Client: The target is lactose-binding lectin l-2 from Acanthomorphata, possibly just one domain of it.

Target sequence: MYLHSIVLCGLLHALALADPLTQTSTNTSTDLQIQQGSCPETWFSHDGRCYQYVGIKKSWADAELHCLSLDANLVSIHNDNENDFIARLIQDFNPGQEYHWIGFTDTHKEGHWMWTDGSQRDFNAWHEGEPNDNRQIEDCVHINFILPSKWNDMRCDSVYQFVCKAR

Starting minibinder: QLTERQKLYQRYLEVMAEQAAEEQARKLQEYLDAVAAGASEEEIAELLQEYEDMVAELEQIHEEQIKVALQ

This is the structural model for those sequences.
Amino acid sequence: MYLHSIVLCGLLHALALADPLTQTSTNTSTDLQIQQGSCPETWFSHDGRCYQYVGIKKSWADAELHCLSLDANLVSIHNDNENDFIARLIQDFNPGQEYHWIGFTDTHKEGHWMWTDGSQRDFNAWHEGEPNDNRQIEDCVHINFILPSKWNDMRCDSVYQFVCKAR
Amino acid sequence: QLTERQKLYQRYLEVMAEQAAEEQARKLQEYLDAVAAGASEEEIAELLQEYEDMVAELEQIHEEQIKVALQ
């Protein structure tokens, strides 16, 4: 009886969400081969690398898993120009400049930061006073802390939008 | 009026929504099969939660599609 009500509610949601109302004009996508630079369809190019904005809120781990499903990782950032590009990309799709996950973490060993894509740790844009995880529970990093383009450590189970960077 | 970047993102969201809807259907069937097989209450509750998580994700994707369309 209780299971019956839950299942019926979920079924109605599934059918409603499959409604054609969610489809937009396909004629505006006349060329799926349109690339910004040399990137695959729908990806954004910067300095020979490819990025995908994802405006869906996920935990850091689920965001990384999403990027992995696209043959990508949560974005790694290696210089000011790349950091500014990421901040600008976020502003284009989230003018409220909410927090967004990036691929920086010390979950493996507290205080020892790394990129999920395994790239060199050669740059940071920490906001003044960050990282400040004295409780050792803020092991994941987001951008747009207080100022655009500045980084902060946060609990990995917080849910934010994110950016993927193709491998 | 949509920019070229917004049109590309819209197409990405369409693919994402299709994939989420397919996964939602698979999770529902997995839950129903477990109920029919007499699975434990713990297993049934876990599968139901996984299904509900997919419902919420698809709702989030649809909300994002609306936001892009209104920009």

Consultant: The structures and outcomes here all come from computer prediction, and none is a laboratory measurement.

Client: What happens with valine in place of the binder's Glu18, a first-helix residue with no regular target contact?

Consultant: It is predicted to be harmless, and the starting design remains the current lead. Valine finds no lasting partner either, although the binder shifts and its Arg11 meets the target's Glu41.

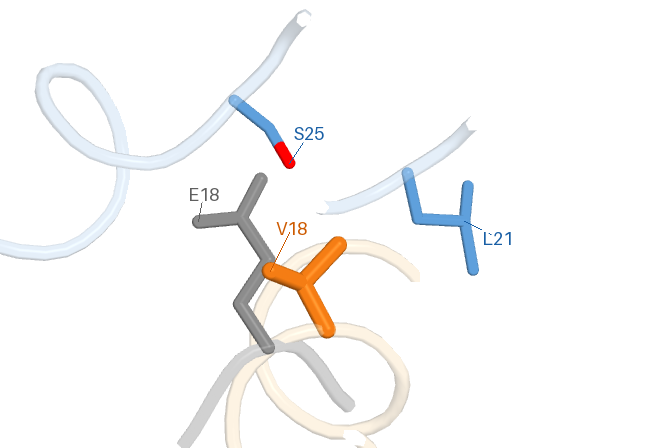
Valine in place of Glu18 near the target's Leu21 and Ser25, with the old side chain gray, the new one orange and target residues blue. Only one of the repeated predictions is pictured each time, with dashes for its possible hydrogen bonds; the text counts only contacts that most of the models share.

Client: And leucine in place of Gln24, also uninvolved, farther along that helix?

Consultant: Predicted affinity is about the same, so the mutation is not kept. The binder moves, bringing its Arg11 against the target's Thr42. Leucine only grazes the target's Gly10 and Ala14, probably burying too little surface to matter.

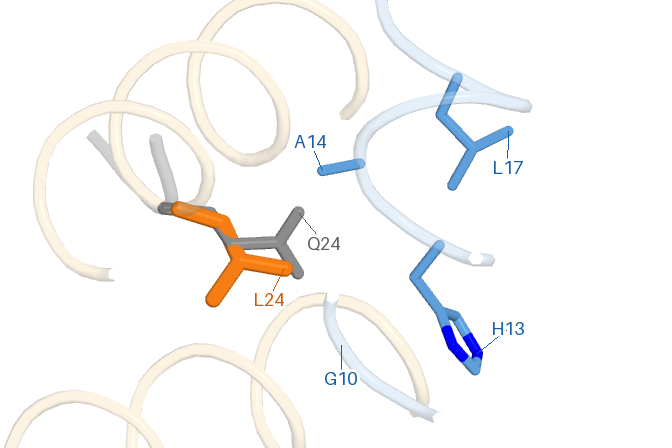
Leucine in place of Gln24, with the target's Gly10, His13, Ala14 and Leu17.

Client: The binder's Tyr12, on the first helix, lies against the target's Thr42, Gln52, Val54 and Leu70 and hydrogen-bonds to its His66. What about phenylalanine in place of Tyr12?

Consultant: Predicted affinity is higher, and this mutant becomes the current lead. The binder repositions, and the ring keeps its packing partners while losing the hydrogen bond. Perhaps this partly hydrophobic patch prefers a plain ring, since a hydroxyl must shed water to enter it.

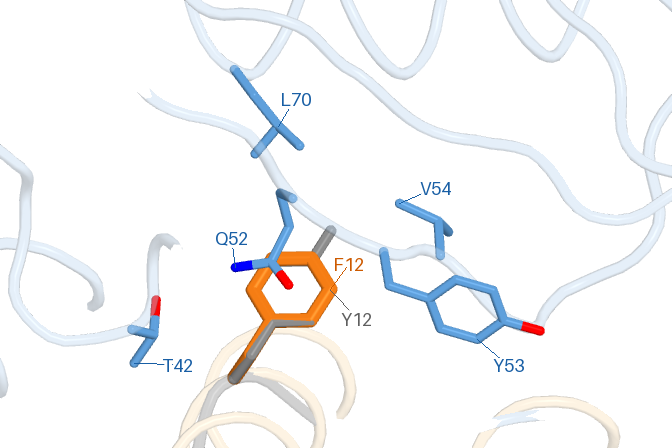
Phenylalanine in place of Tyr12, old binder overlaid on the new pose, with the target's Thr42, Gln52, Val54 and Leu70.

Client: Next come methionine in place of Arg11, aspartate in place of Glu22 and arginine in place of Glu64. In the current lead, Arg11 touches the target's Thr42 and forms a salt bridge with its Glu41. Glu22 brushes the target's Val7, and second-helix Glu64 rests on its Gly55 and Ile56.

Consultant: Together they are predicted to be very harmful, leaving no reliably modelled complex. Methionine cannot form the salt bridge, and position 64 reverses charge. Either could matter, but the effects cannot be separated.

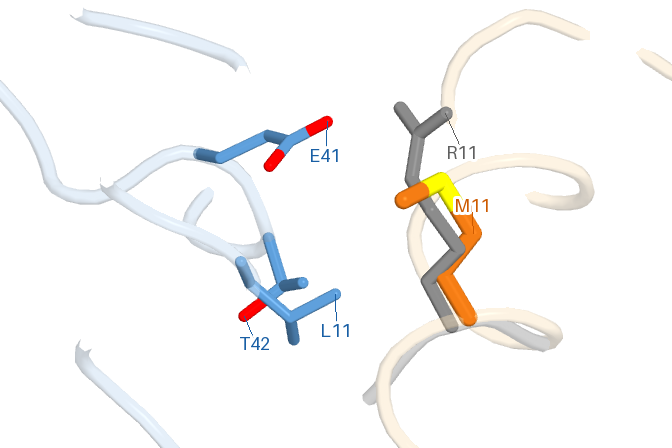
Methionine in place of Arg11, overlaid on the earlier pose, with the target's Leu11, Glu41 and Thr42.

Client: What about lysine in place of the binder's Glu18, which still has no steady partner?

Consultant: Predicted affinity is much lower, and the binder's placement becomes uncertain. The contacts do not explain this. Since valine is tolerated in the starting design, gaining a positive charge may matter more than losing the negative one.

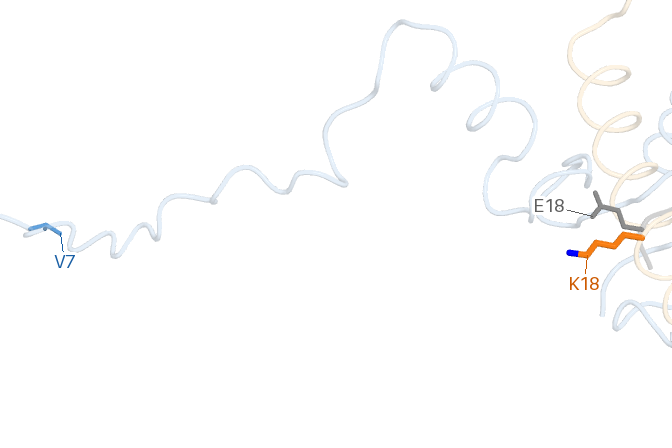
Lysine in place of Glu18, with the target's Val7.

Client: Suppose the binder has leucine in place of Glu18, arginine in place of Glu57 and tyrosine in place of Glu64. Glu18 is free, while on the second helix Glu57 pairs with the target's Lys58 and Glu64 contacts its Gly55 and Ile56.

Consultant: This combination is predicted to be very harmful, with no dependable binding arrangement. Arginine could repel the target's Lys58, and tyrosine could crowd that loop, though neither is tested alone.

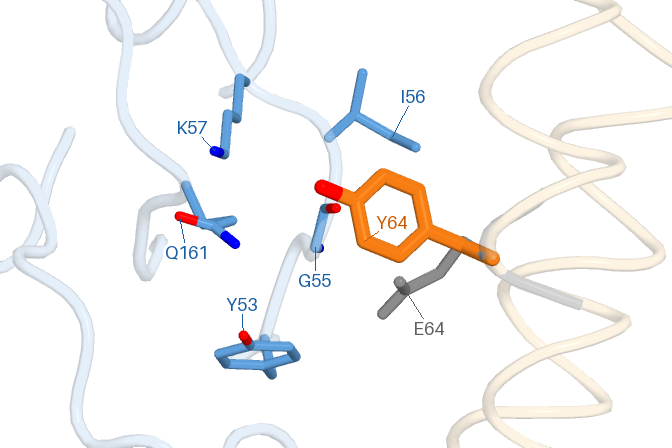
Tyrosine in place of Glu64, overlaid on the earlier pose, with the target's Tyr53, Gly55, Ile56 and Lys57.

Client: The binder's Gln60, also on the second helix, touches the target's Ile56 and hydrogen-bonds to the backbone of its Lys57. How does tyrosine in place of Gln60 fare?

Consultant: Predicted affinity is far lower, and no trustworthy complex emerges. Glutamine's slim, flexible amide probably reaches that backbone in a way a bulky ring cannot.

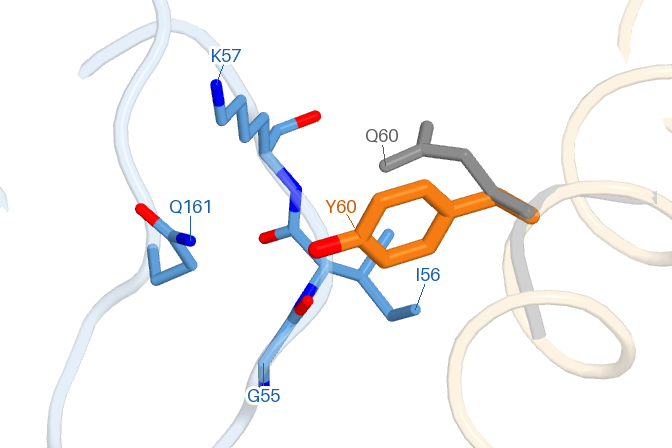
Tyrosine in place of Gln60, overlaid on the earlier pose, with the target's Gly55, Ile56, Lys57 and Gln161.

Client: And lysine in place of Arg5? That arginine, early in the binder's first helix, leans on the target's Phe44 and makes a salt bridge with its Asp92.

Consultant: It is predicted to be helpful, so the current lead now carries Lys5 as well as Phe12. The binder shifts, with lysine keeping both interactions. Its smaller charged tip may fit better, but the unchanged contacts leave the cause open.

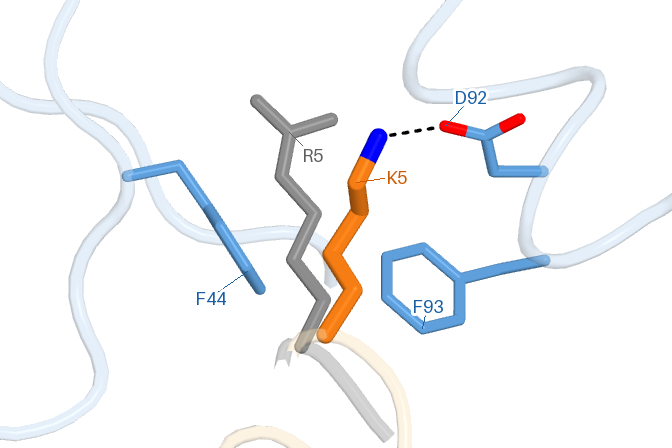
Lysine in place of Arg5, old binder overlaid on the new pose, with the target's Phe44, Asp92 and Phe93.

Client: A turn along, the binder's Tyr9 sits against the target's Tyr53 and Phe93 and hydrogen-bonds to the backbone of its Gly55. What does phenylalanine in place of Tyr9 do?

Consultant: Predicted affinity is much lower, and the binder has no convincing placement. Only the hydroxyl is removed, which suggests that its backbone hydrogen bond anchors the helix. The same chemical change thus has opposite predicted effects at binder positions 9 and 12.

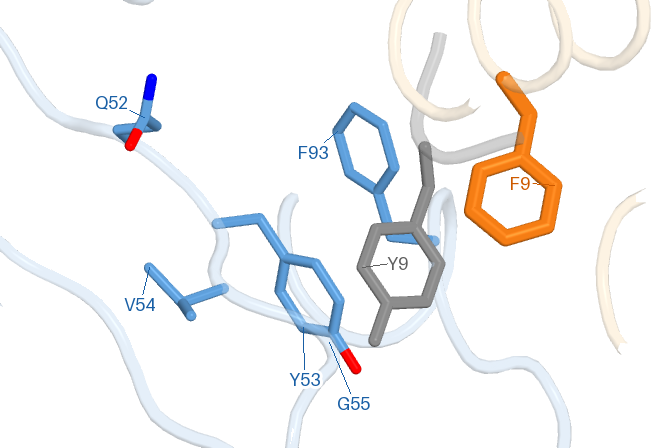
Phenylalanine in place of Tyr9, with the target's Tyr53, Gly55 and Phe93.

Client: What of proline in place of Ala21, a first-helix binder residue without lasting target contacts?

Consultant: The mutation is predicted to be very harmful, and the modelled complex is unreliable. Proline lacks the backbone hydrogen that a helix needs, so it probably distorts the scaffold holding the contact residues.

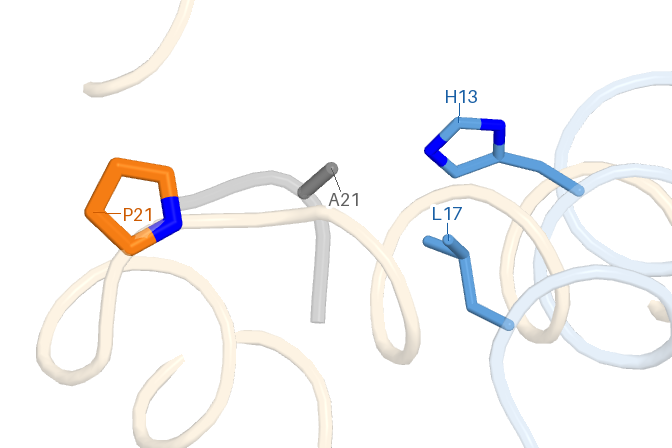
Proline in place of Ala21, overlaid on the earlier pose, with the target's His13 and Leu17.

Client: How about alanine in place of the binder's Phe12, whose ring meets the target's Thr42, Gln52, Val54 and Leu70?

Consultant: Here predicted affinity is far lower. Of those partners, alanine reaches only Thr42. The binder shifts and its Met16 picks up the target's Val54, but that apparently cannot replace the surface the ring buries.

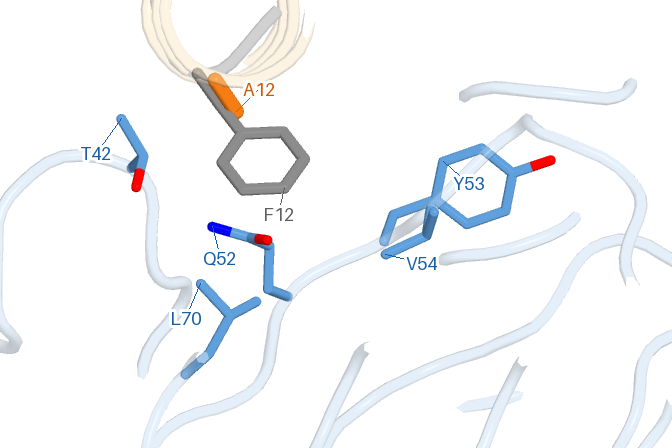
Alanine in place of Phe12, with the target's Thr42, Gln52, Val54 and Leu70.

Client: Another mutant has glycine in place of that same Phe12, asparagine in place of Ala21 and alanine in place of Glu52. The latter two binder residues make no regular target contact.

Consultant: The set is predicted to be very harmful. The binder moves, glycine scarcely reaches the target's Thr42, and the other new residues stay unengaged. Losing the ring could be enough, judging by alanine at position 12, though the other mutations may contribute.

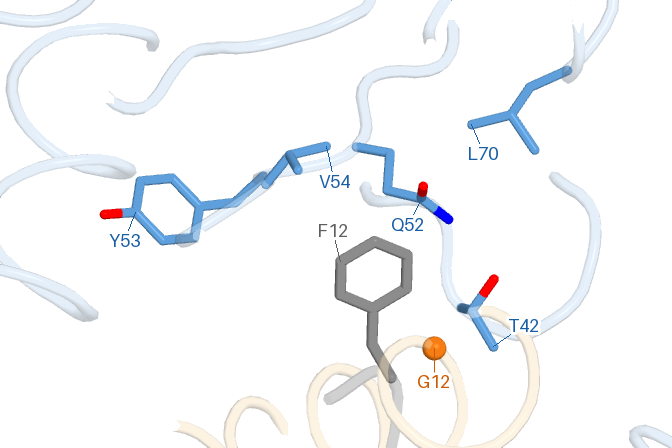
Glycine in place of Phe12, with the target's Thr42, Gln52, Val54 and Leu70.

Client: What about aspartate in place of the binder's Tyr9, the partner of the target's Tyr53, Phe93 and Gly55 backbone?

Consultant: Predicted affinity is again much lower, with no settled binding position. Aspartate is polar, but probably too short for the hydrogen bond and poorly suited to aromatic neighbors. With the phenylalanine result, this suggests the site needs a hydroxyl held at tyrosine's reach.

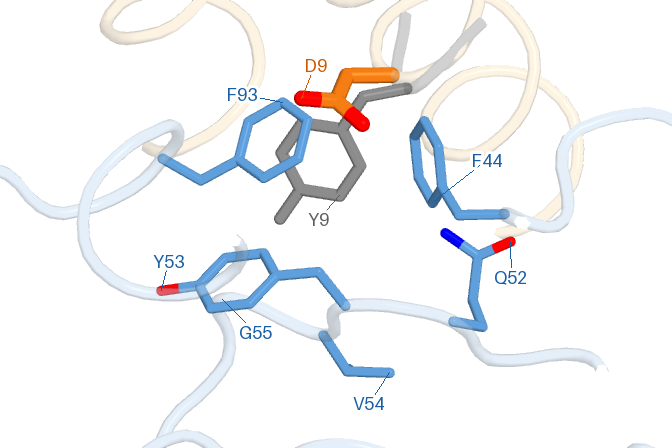
Aspartate in place of Tyr9, overlaid on the earlier pose, with the target's Tyr53, Gly55 and Phe93.

Client: Now take lysine in place of Leu8, alanine in place of Glu22 and leucine in place of Val68. The binder's Leu8 rests on the target's Thr42 and Phe44, Glu22 skims its Leu17, and Val68, late in the second helix, has no steady partner.

Consultant: They are predicted to be helpful together, and all three enter the current lead. In a shifted pose, Lys8 keeps the target's Phe44 and hydrogen-bonds to the backbone of its Trp43. Leu68 reaches the target's Phe93, while Ala22 has no lasting contact. The new hydrogen bond and the longer hydrophobic side chain are both plausible contributors, but neither is isolated.

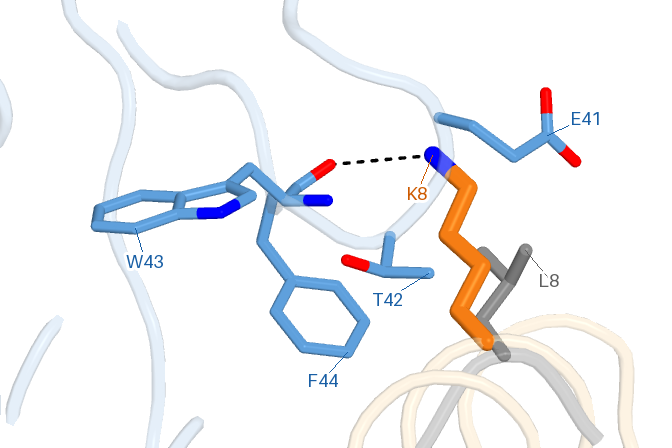
Lysine in place of Leu8, with the target's Thr42, Trp43 and Phe44.

Client: The binder's Phe12 now contacts the target's Gln52, Val54 and Leu70. What happens with methionine in place of Phe12?

Consultant: Predicted affinity is lower. Methionine touches the target's Thr42 and Gln52 but misses Val54 and Leu70, and the binder's Glu57 loses contact with the target's Ile56. A flexible chain seems to cover this patch less well than a flat ring.

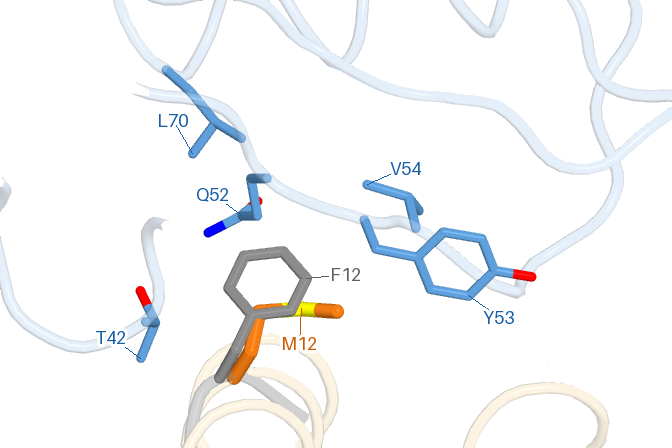
Methionine in place of Phe12, with the target's Thr42, Gln52, Val54 and Leu70.

Client: Consider tyrosine in place of Gln6, asparagine in place of Tyr9 and leucine in place of Gln60. The binder's Gln6 grazes the target's Phe93. Tyr9 and Gln60 have their usual packing, plus hydrogen bonds to the target backbone at Gly55 and Lys57 respectively.

Consultant: This mutant's predicted affinity is far lower, and its docking is uncertain. Asparagine is short and leucine has no polar tip, so both hydrogen bonds are probably lost. That fits the single mutations at positions 9 and 60, without showing which change matters most.

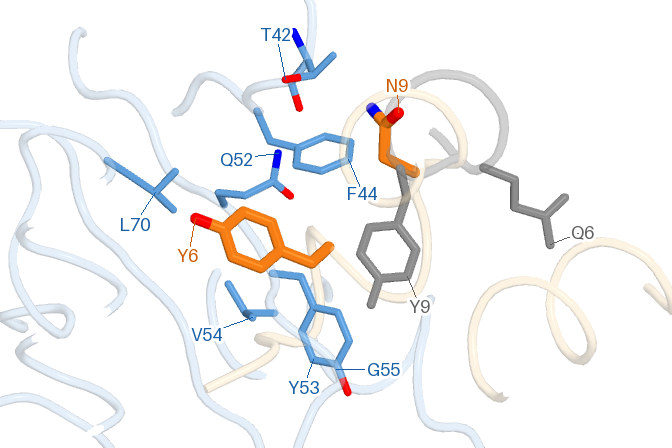
Asparagine in place of Tyr9 and tyrosine in place of Gln6, overlaid on the earlier pose, with the target's Phe44, Tyr53 and Gly55.

Client: And glutamine in place of Lys8, glutamate in place of Gln10 and tyrosine in place of Phe12? The binder's Lys8 engages the target's Trp43 backbone and Phe44, Gln10 is free, and Phe12 meets the target's Gln52, Val54 and Leu70.

Consultant: The combination is predicted to be harmful. Gln8 keeps lysine's partners and adds the target's Thr42, while Glu10 stays free. Tyr12 keeps the ring's packing and regains the target's Thr42 and His66, but the binder's Glu57 leaves the target's Ile56. The result fits the earlier preference for phenylalanine, though the changes in charge could also count.

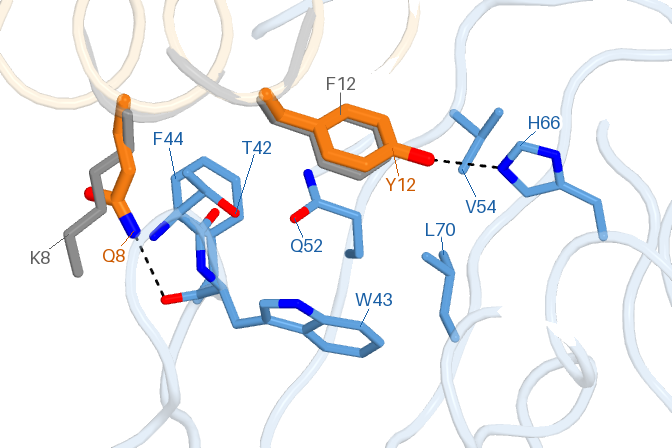
Tyrosine in place of Phe12 and glutamine in place of Lys8, with the target's Trp43, Phe44, Val54, His66 and Leu70.

Client: What about leucine in place of Lys8, methionine in place of Phe12 and glutamate in place of Ala17? The first two have the contacts just described, and the binder's Ala17 has no regular partner.

Consultant: Predicted affinity is much lower. Leu8 retains the target's Phe44 without the hydrogen bond, Met12 again touches only its Thr42 and Gln52, and Glu17 stays unengaged. As the binder shifts, its Arg11 settles against the target's Glu41 and its Glu57 loses the target's Ile56. The drop exceeds that for methionine alone, so one or both other mutations probably add to it.

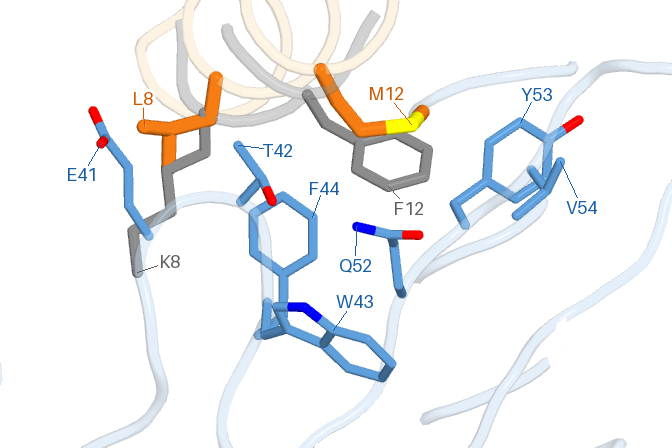
Methionine in place of Phe12 and leucine in place of Lys8, with the target's Thr42, Trp43, Phe44, Gln52 and Val54.

Client: How does threonine in place of Glu64 fare? That binder glutamate now lies against the target's Gly55.

Consultant: It is predicted to be very harmful. Threonine only brushes the target's Gly55 and Ile56. The binder shifts, its Leu28 meeting the target's Leu11 and its Tyr51 touching and hydrogen-bonding to the backbone of the target's Gly10. Those additions apparently do not compensate. The short, branched side chain may both miss the loop and suit a helix less well.

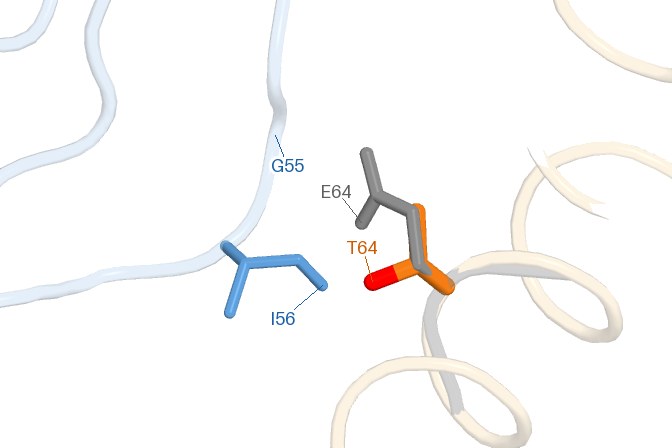
Threonine in place of Glu64, old binder overlaid on the new pose, with the target's Gly55 and Ile56.

Client: Which design comes out best overall?

Consultant: The current lead, which carries lysine in place of Arg5, lysine in place of Leu8, phenylalanine in place of Tyr12, alanine in place of Glu22 and leucine in place of Val68. Its predicted affinity is much higher than the starting design's, and its interface is modelled with confidence.

Final sequence: QLTEKQKKYQRFLEVMAEQAAAEQARKLQEYLDAVAAGASEEEIAELLQEYEDMVAELEQIHEEQIKLALQ

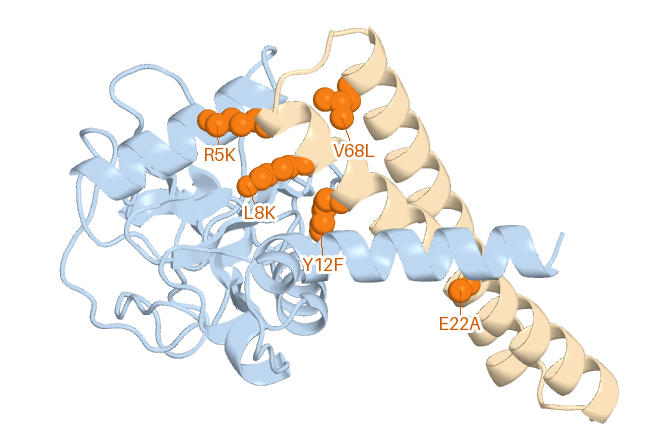
The whole final complex, with the target pale blue, the binder pale orange and side chains that differ from the start as orange spheres.

Client: So what does this target want from a binder?

Consultant: On the binder's first helix, the predictions favor tyrosine at 9, bonding to the target's Gly55 backbone, and phenylalanine at 12, covering its Val54 and Leu70. They favor lysine at 5, beside the target's Phe44 and Asp92. Arg11 pairs with the target's Glu41, and Met16 lies against its Val54, Ile56 and His66, though neither is varied alone.

On the second helix, they favor glutamine at 60 for the target's Lys57 backbone and glutamate at 64 against its Gly55. The binder's Glu57 pairs with the target's Lys58, and its Ile61 contacts the target's Ile56. Lysine at binder position 8 and leucine at 68 are favored only as a group with alanine at 22.

The predictions argue against removing the binder's hydroxyl at 9 or ring at 12, and against tyrosine at 60 or threonine at 64. They also disfavor proline at 21 and lysine at 18, so even positions without steady target contacts need care.